# Fitting a nanobody to a DUF6894 protein

How can a binder cover a hydrophobic patch while satisfying the charged groups around it? The site on this DUF6894 domain-containing protein from *Methylobacterium durans* poses that problem, mixing leucines and phenylalanines with acidic and basic side chains.

Target sequence: MKTPRYFIDLHDGSGLLRDDEGFELPDEEAARGKLTSILGRVAREFLPDTDQQVFTAAVRDQTGKVILRARLSLEVERTN

Starting nanobody: DVQLVESGGGLVQPGGSLRLSCAASGDHSHIITMGWYRQAPGKQRELVATILISSSTKYADSVKGRFTISRDNAKNTVYLQMNSLRPEDTAVYYCNADNFGSPNDDQDYWGQGTLVTVSS

A model of the two together, with the target as the first chain:
């Protein structure tokens, strides 16, 4: 049985990084883990210096179907 | 495997400008972020600027308003436009790229460095 291949696209509001090569991962749970790992590292790098940011990511399977989506957003509101 | 090749360093007077370039080659399909670090003699390497995709950027406080990072994803190239240069900007500038294609998320790639000297 071939190892499944998943494609992980990343979007930062106006820019899209489309994954045309993909990742060989054993199952959807592994693809979810890879998705969240990418989002977590991106967030750690870029969120501390902004009051407002949205990142979205999607996992596509080999048929081109989006099987998972994730959204990570920050909005810092000043009060007083 | 990813190779990063920097160019554009040199000697410039205070107040002058330089533009650094860094081109990625090899297995660069999963590079998510690219950026620039610098190391002055006797100091630790420090972040200068990073860019996610083509629009989300981060800058060190010491360079905000003077340096601009940009990225051409079709050419897999990141640029650093350095304006209003000061003697304290003198350092070796290193290109950096994060690649998420390996099972290990800690895999960073670095260029050889390009020297920028700002002297009066």
């Amino acid at each position: 049985m071939k190892t499944p291949r998943y494609f992980i696209d990343l979007h930062d509001g106006s820019g899209l990084l489309r994954d045309d090569e993909g990742f060989e991962l054993p199952d959807e749970e592994a693809a979810r883990g890879k998705l969240t790992s990418i989002l977590g590292r991106v967030a750690r790098e870029f969120l501390p210096d902004t009051d407002q940011q949205v990142f979205t990511a999607a996992v596509r399977d080999q048929t081109g179907k989006v099987i998972l989506r994730a959204r990570l957003s920050l909005e810092v509101e000043r009060t007083n | 495997d990813v190779q990063l090749v920097e160019s554009g360093g040199g000697l410039v007077q205070p107040g002058g400008s330089l533009r650094l370039s860094c081109a990625a080659s090899g297995d660069h399909s999963h590079i998510i972020t690219m950026g620039w670090y610098r190391q002055a003699p006797g100091k630790q390497r420090e972040l200068v600027a990073t860019i996610l995709i083509s629009s989300s950027t981060k800058y060190a406080d010491s360079v905000k308003g003077r340096f601009t990072i940009s990225r051409d994803n079709a050419k897999n190239t990141v640029y650093l436009q350095m304006n209003s240069l000061r003697p304290e900007d003198t350092a070796v500038y290193y290109c950096n790229a994060d690649n998420f294609g390996s099972p290990n998320d800690d895999q960073d790639y670095w260029g050889q460095g390009t020297l920028v000297t700002v002297s009066s």

All structures and binding effects described here are inferred by computation, not observed in experiments. Residues are numbered sequentially along each chain, without an antibody scheme. Each variant is compared with the template, the best design so far, and every substitution is in the binder.

## 1. T33I

Q: What does T33I do in CDR1?

A: It gives a predicted gain and becomes the template. Thr33 packs against target Phe46 alone, whereas Ile33 also reaches Arg41, Val42 and Glu45. The larger nonpolar side chain probably covers this target helix better.

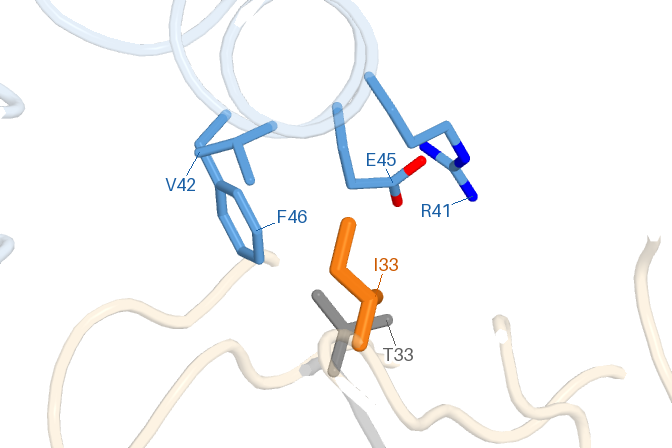
T33I, with the old side chain gray, the new one orange, and target Arg41, Val42, Glu45 and Phe46 blue. Only one of the repeated predictions is pictured each time, with dashes for its possible hydrogen bonds; the text counts only contacts that most of the models share.

## 2. K58Y

Q: How does K58Y fare in CDR2?

A: It scores below the template and is dropped. Lys58 hydrogen-bonds to the backbone of target Glu45 and forms a salt bridge with Asp49. Tyr58 rests against target Phe46 and Asp49 but makes neither bond, suggesting that a flexible, positive donor suits this acidic edge.

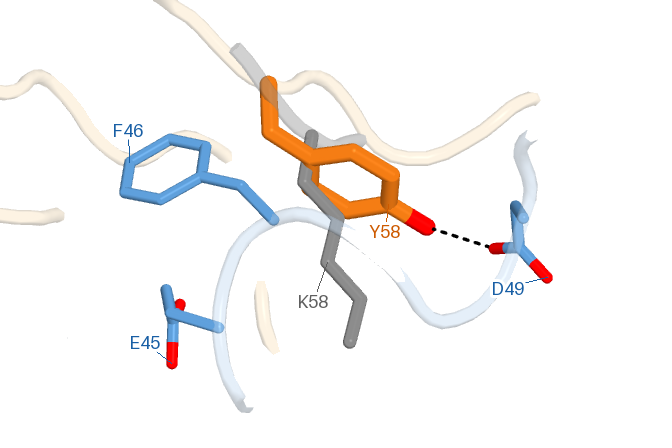
K58Y beside target Glu45, Phe46 and Asp49.

## 3. L52I

Q: Does L52I, which moves a side-chain branch in CDR2, matter?

A: It is predicted to be neutral, and Leu52 stays. Both isomers contact target Val42 and Phe46, but isoleucine trades Leu10, Asp12 and Phe55 for Glu45. Binder Ile32 and Ile53 pick up the abandoned partners, which may compensate.

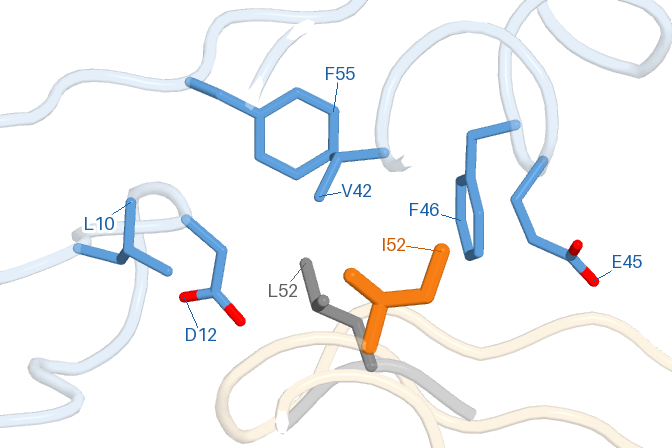
L52I among target Leu10, Asp12, Val42, Glu45, Phe46 and Phe55.

## 4. S54T and K58R

Q: What comes of pairing S54T with K58R in CDR2?

A: Predicted affinity is higher, and both are kept. Ser54 only grazes target Ser14, while Thr54 hydrogen-bonds to Asp12 and lies along Gly15, Leu16 and Leu17. Arg58 keeps the bond to the target's Glu45 backbone and adds packing against Glu45 and Pro48, though the Asp49 salt bridge goes. Either substitution could be responsible.

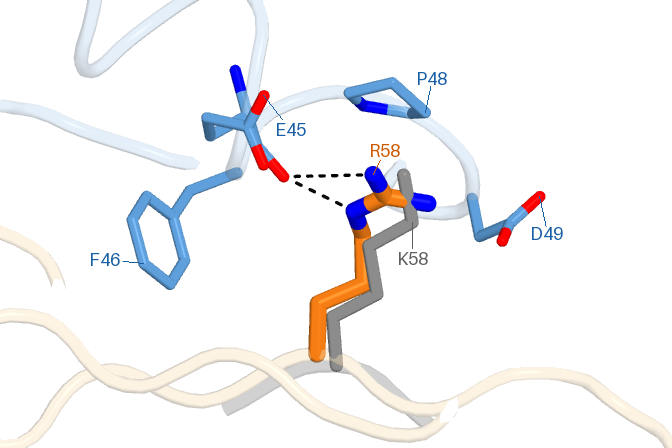
K58R with target Glu45, Phe46, Pro48 and Asp49.

## 5. S56T

Q: What is the effect of adding a methyl group to CDR2 through S56T?

A: It is predicted to be beneficial and joins the template. Thr56 retains serine's hydrogen bond to target Asp12, adds one through its backbone, and contacts Phe46. Binder Thr50 also gains a bond to target Glu45. Threonine seems to suit a spot with both polar and aromatic neighbours.

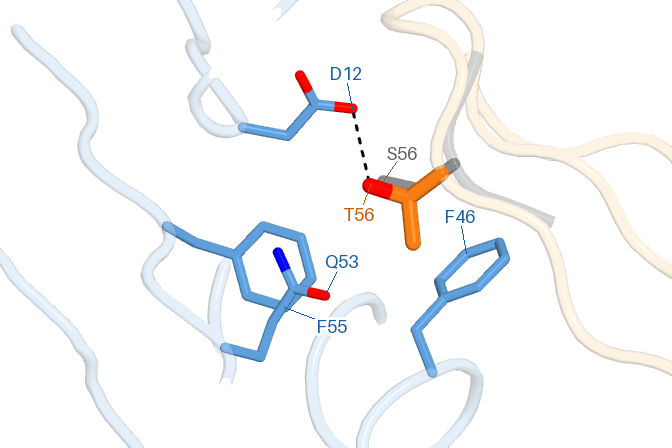
S56T near target Asp12, Phe46, Gln53 and Phe55.

## 6. S29D and T57V

Q: How do S29D in CDR1 and T57V in CDR2 perform together?

A: They score level with the template and are not kept. Asp29 contacts target Glu21 as serine does, but brings like charges together. Binder position 57 only brushes target Phe46 either way. Any repulsion appears small or offset.

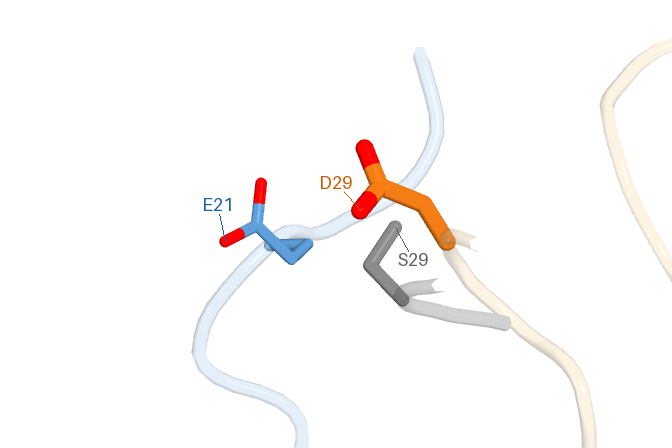
S29D next to target Glu21.

## 7. I33L and S102D

Q: What happens with I33L in CDR1 and S102D in CDR3?

A: The result is a large predicted loss, so the template stands. Leu33 keeps isoleucine's other helix contacts but misses target Val42, and binder Thr50 loses its bond to target Glu45. Position 102 hardly meets target Lys34 before or after. A poorer fit at 33 is plausible, although the added charge at 102 cannot be excluded.

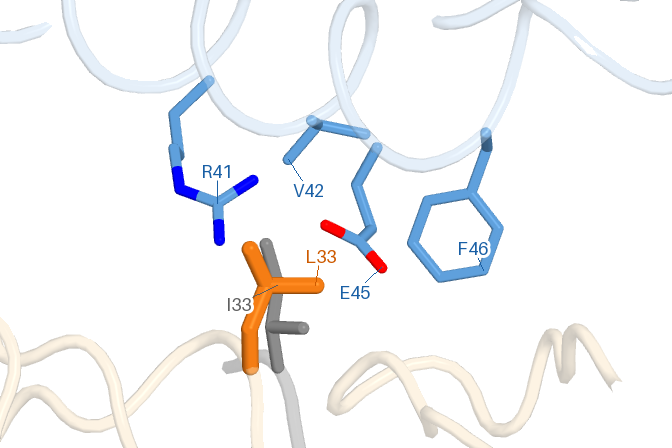
I33L against target Arg41, Val42, Glu45 and Phe46.

## 8. T54W

Q: How does CDR2 respond to T54W?

A: The substitution is predicted to be damaging, and Thr54 remains. Tryptophan still lies against target Gly15, Leu16 and Leu17 but gives up the hydrogen bond to Asp12. Extra bulk apparently does not replace a well-placed hydroxyl.

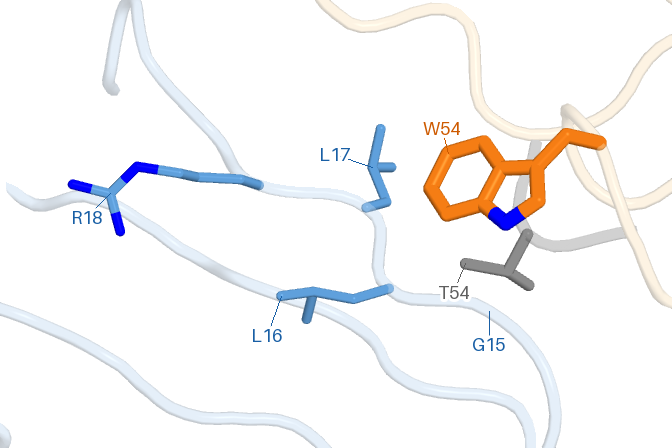
T54W, with the old binder laid onto the new pose, beside target Gly15, Leu16, Leu17 and Arg18.

## 9. T57N

Q: What does T57N change in CDR2?

A: Predicted affinity is about the same, and the template is unchanged. Asparagine, like threonine, only skims target Phe46. Together with the earlier valine variant, this suggests that position 57 contributes little.

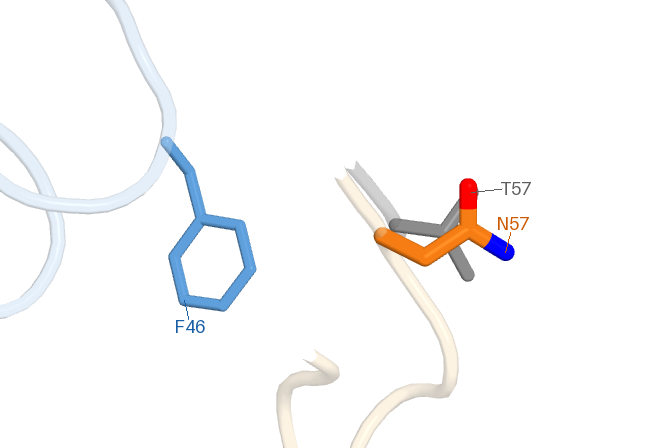
T57N near target Phe46.

## 10. Y59R

Q: What follows when Y59R adds a positive charge to CDR2?

A: It is predicted to be tolerated, with no gain, and is left out. Neither side chain does more than graze target Asp49, and arginine forms no salt bridge. An opposite charge in the vicinity is apparently not enough.

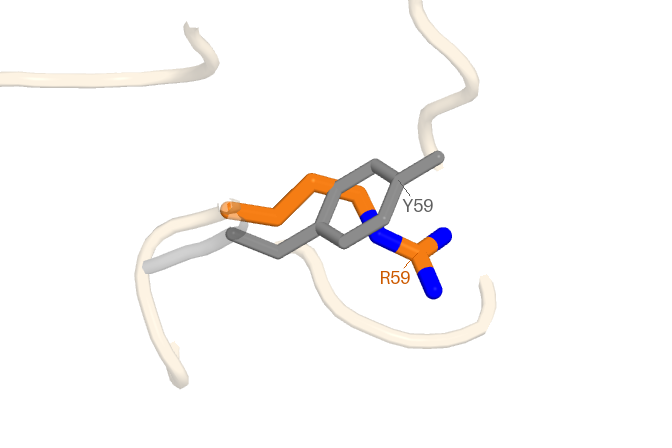
Y59R, with no target residue close enough to be drawn.

## 11. G101N

Q: Does G101N in CDR3 make a difference?

A: It scores about even, so Gly101 stays. Glycine has marginal contact with target Phe23, and asparagine finds no lasting partner, so its amide probably has little to add.

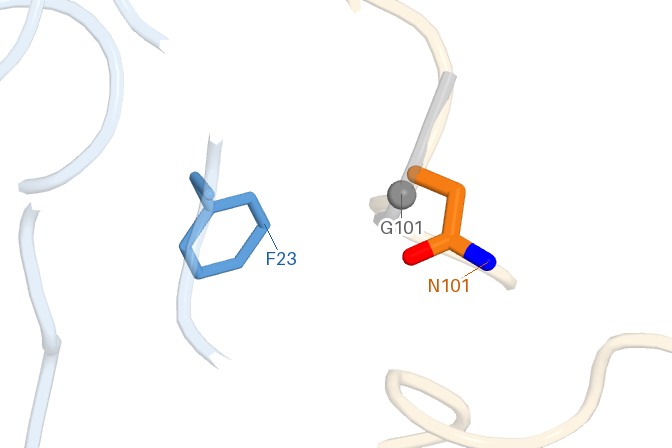
G101N near target Phe23.

## 12. S29P and I53V

Q: How does a variant with S29P in CDR1 and I53V in CDR2 compare?

A: It scores above the template and replaces it. Pro29 loses serine's contact with target Glu21, while Val53 meets target Leu17 just as isoleucine does. Elsewhere, binder Arg58 gains a salt bridge to target Glu45, and binder Phe100 reaches target Ser37. The substituted residues' own contacts do not explain the result, though proline may stiffen its loop.

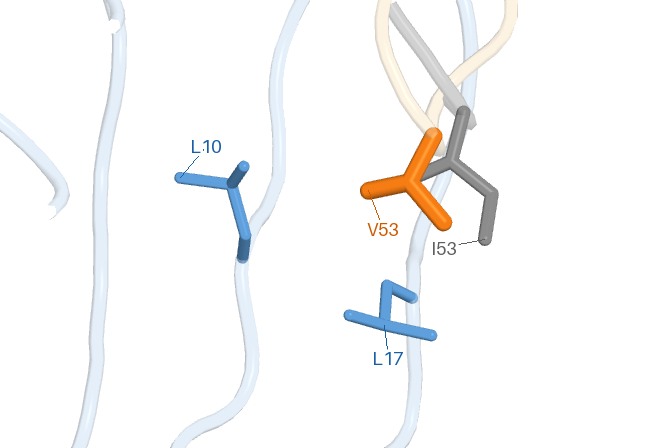
I53V beside target Leu10 and Leu17.

## 13. S55G

Q: What happens when S55G removes a CDR2 side chain?

A: The change is predicted to be neutral and is not adopted. In this template Ser55 scarcely reaches target Ser14, and glycine makes no stable contact, so there seems little to lose.

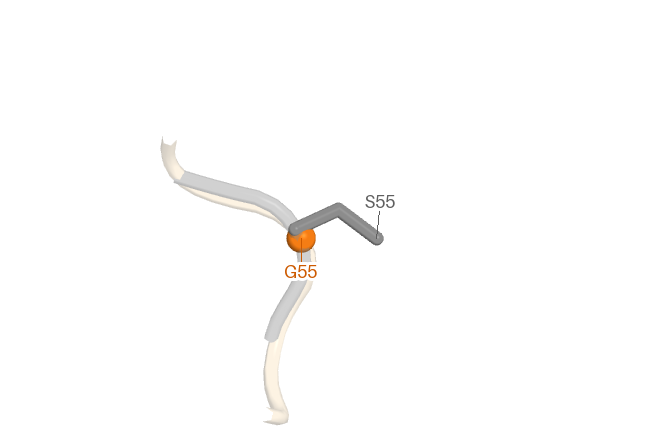
S55G, with no target residue near enough to be shown.

## 14. T50E and T57I

Q: What do T50E and T57I do together in CDR2?

A: Predicted affinity is lower, and the variant is set aside. Glu50 still packs against target Glu45 and Phe46, but replaces threonine's hydrogen bond to Glu45 with a close approach of negative charges. Binder Ile33 also loses target Val42, while position 57 stays peripheral. Repulsion is the likeliest cause, though T50E is not tested alone.

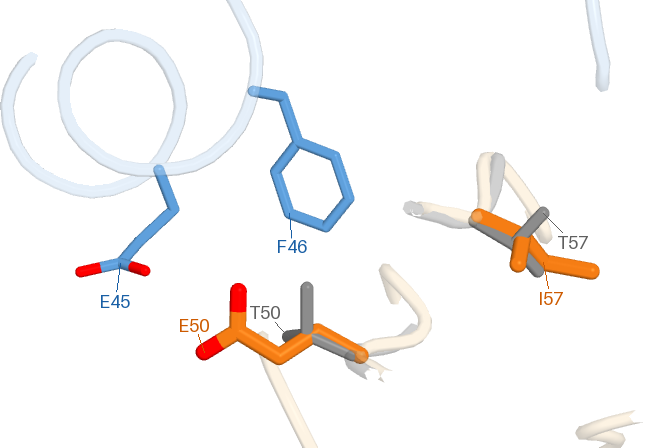
T50E and T57I with target Glu45 and Phe46.

## 15. I32L, T57I, D98V and D106E

Q: What results from combining I32L in CDR1, T57I in CDR2, and D98V and D106E in CDR3?

A: The set is predicted to be advantageous and is carried forward. Asp106 has no steady partner, but the longer Glu106 forms a salt bridge with target Arg41 and a hydrogen bond with Ser37. Val98 packs against that same arginine, which Asp98 only grazes. Leu32 preserves contact with target Ile38, and Ile57 remains marginal. Closer engagement of Arg41 may explain the gain, but no substitution is isolated.

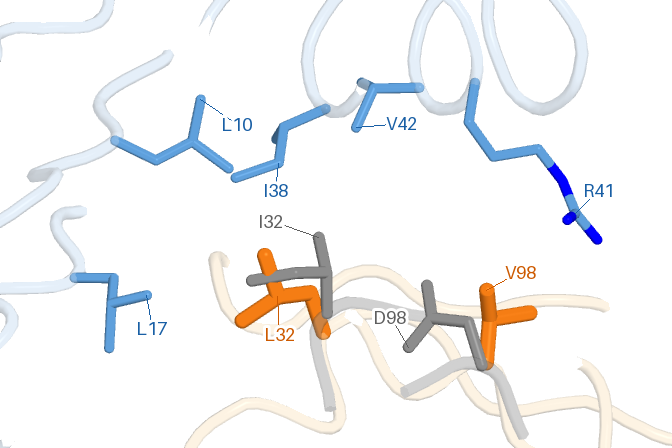
I32L and D98V among target Leu10, Leu17, Ile38, Arg41 and Val42.

## 16. G101Y and P103W

Q: What do the aromatic substitutions G101Y and P103W bring to CDR3?

A: There is no clear predicted gain or loss, and neither is kept. Gly101 and Pro103 hardly engage the target. Tyr101 bonds through its backbone to target Lys34, and Trp103 reaches target Thr3, Glu24 and Pro26. However, binder Phe100 and Ser102 lose their backbone bonds to Lys34, so the changes may cancel.

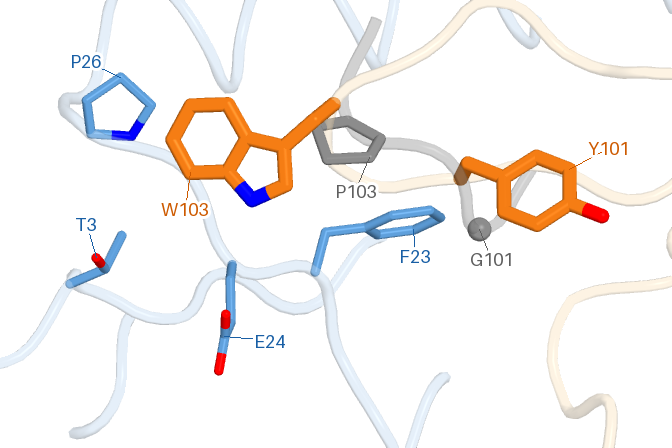
G101Y and P103W with target Thr3, Phe23, Glu24 and Pro26.

## What this target wants

The best design is variant 15, which scores far above the start and has a confidently predicted interface. It carries S29P, I32L, T33I, I53V, S54T, S56T, T57I, K58R, D98V and D106E.

Final nanobody: DVQLVESGGGLVQPGGSLRLSCAASGDHPHILIMGWYRQAPGKQRELVATILVTSTIRYADSVKGRFTISRDNAKNTVYLQMNSLRPEDTAVYYCNAVNFGSPNDEQDYWGQGTLVTVSS

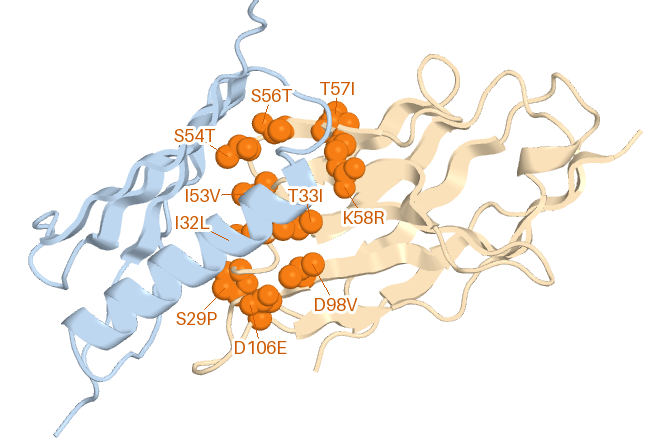
The final complex, with the target pale blue, the binder pale orange, and side chains that differ from the start as orange spheres.

The predictions favor a nonpolar centre, with binder Ile33 and Leu52 covering target Val42 and Phe46, Val53 on target Leu17, and Leu32 and Phe100 on target Ile38. Beside it, they favor small hydroxyl-bearing side chains, Thr54 and Thr56, which bond to target Asp12 while also packing.

Around the rim, the models favor complementary polar groups. Binder Arg58 meets target Glu45 and Asp49, binder His30 bonds to target Asp19, and binder Glu106 and Asp108 pair with target Arg41, with binder Val98 packed alongside. Only T33I and S56T show predicted gains on their own; the other retained substitutions are supported in combination, and positions 30, 100 and 108 are never varied.

The changes tried at binder positions 55, 57, 59, 101 and 103 show no clear benefit of their own. The predictions argue against tyrosine at 58 and tryptophan at 54, both of which sacrifice polar bonds. Less certainly, because each comes with another substitution, they also argue against glutamate at 50 and leucine in place of isoleucine at 33.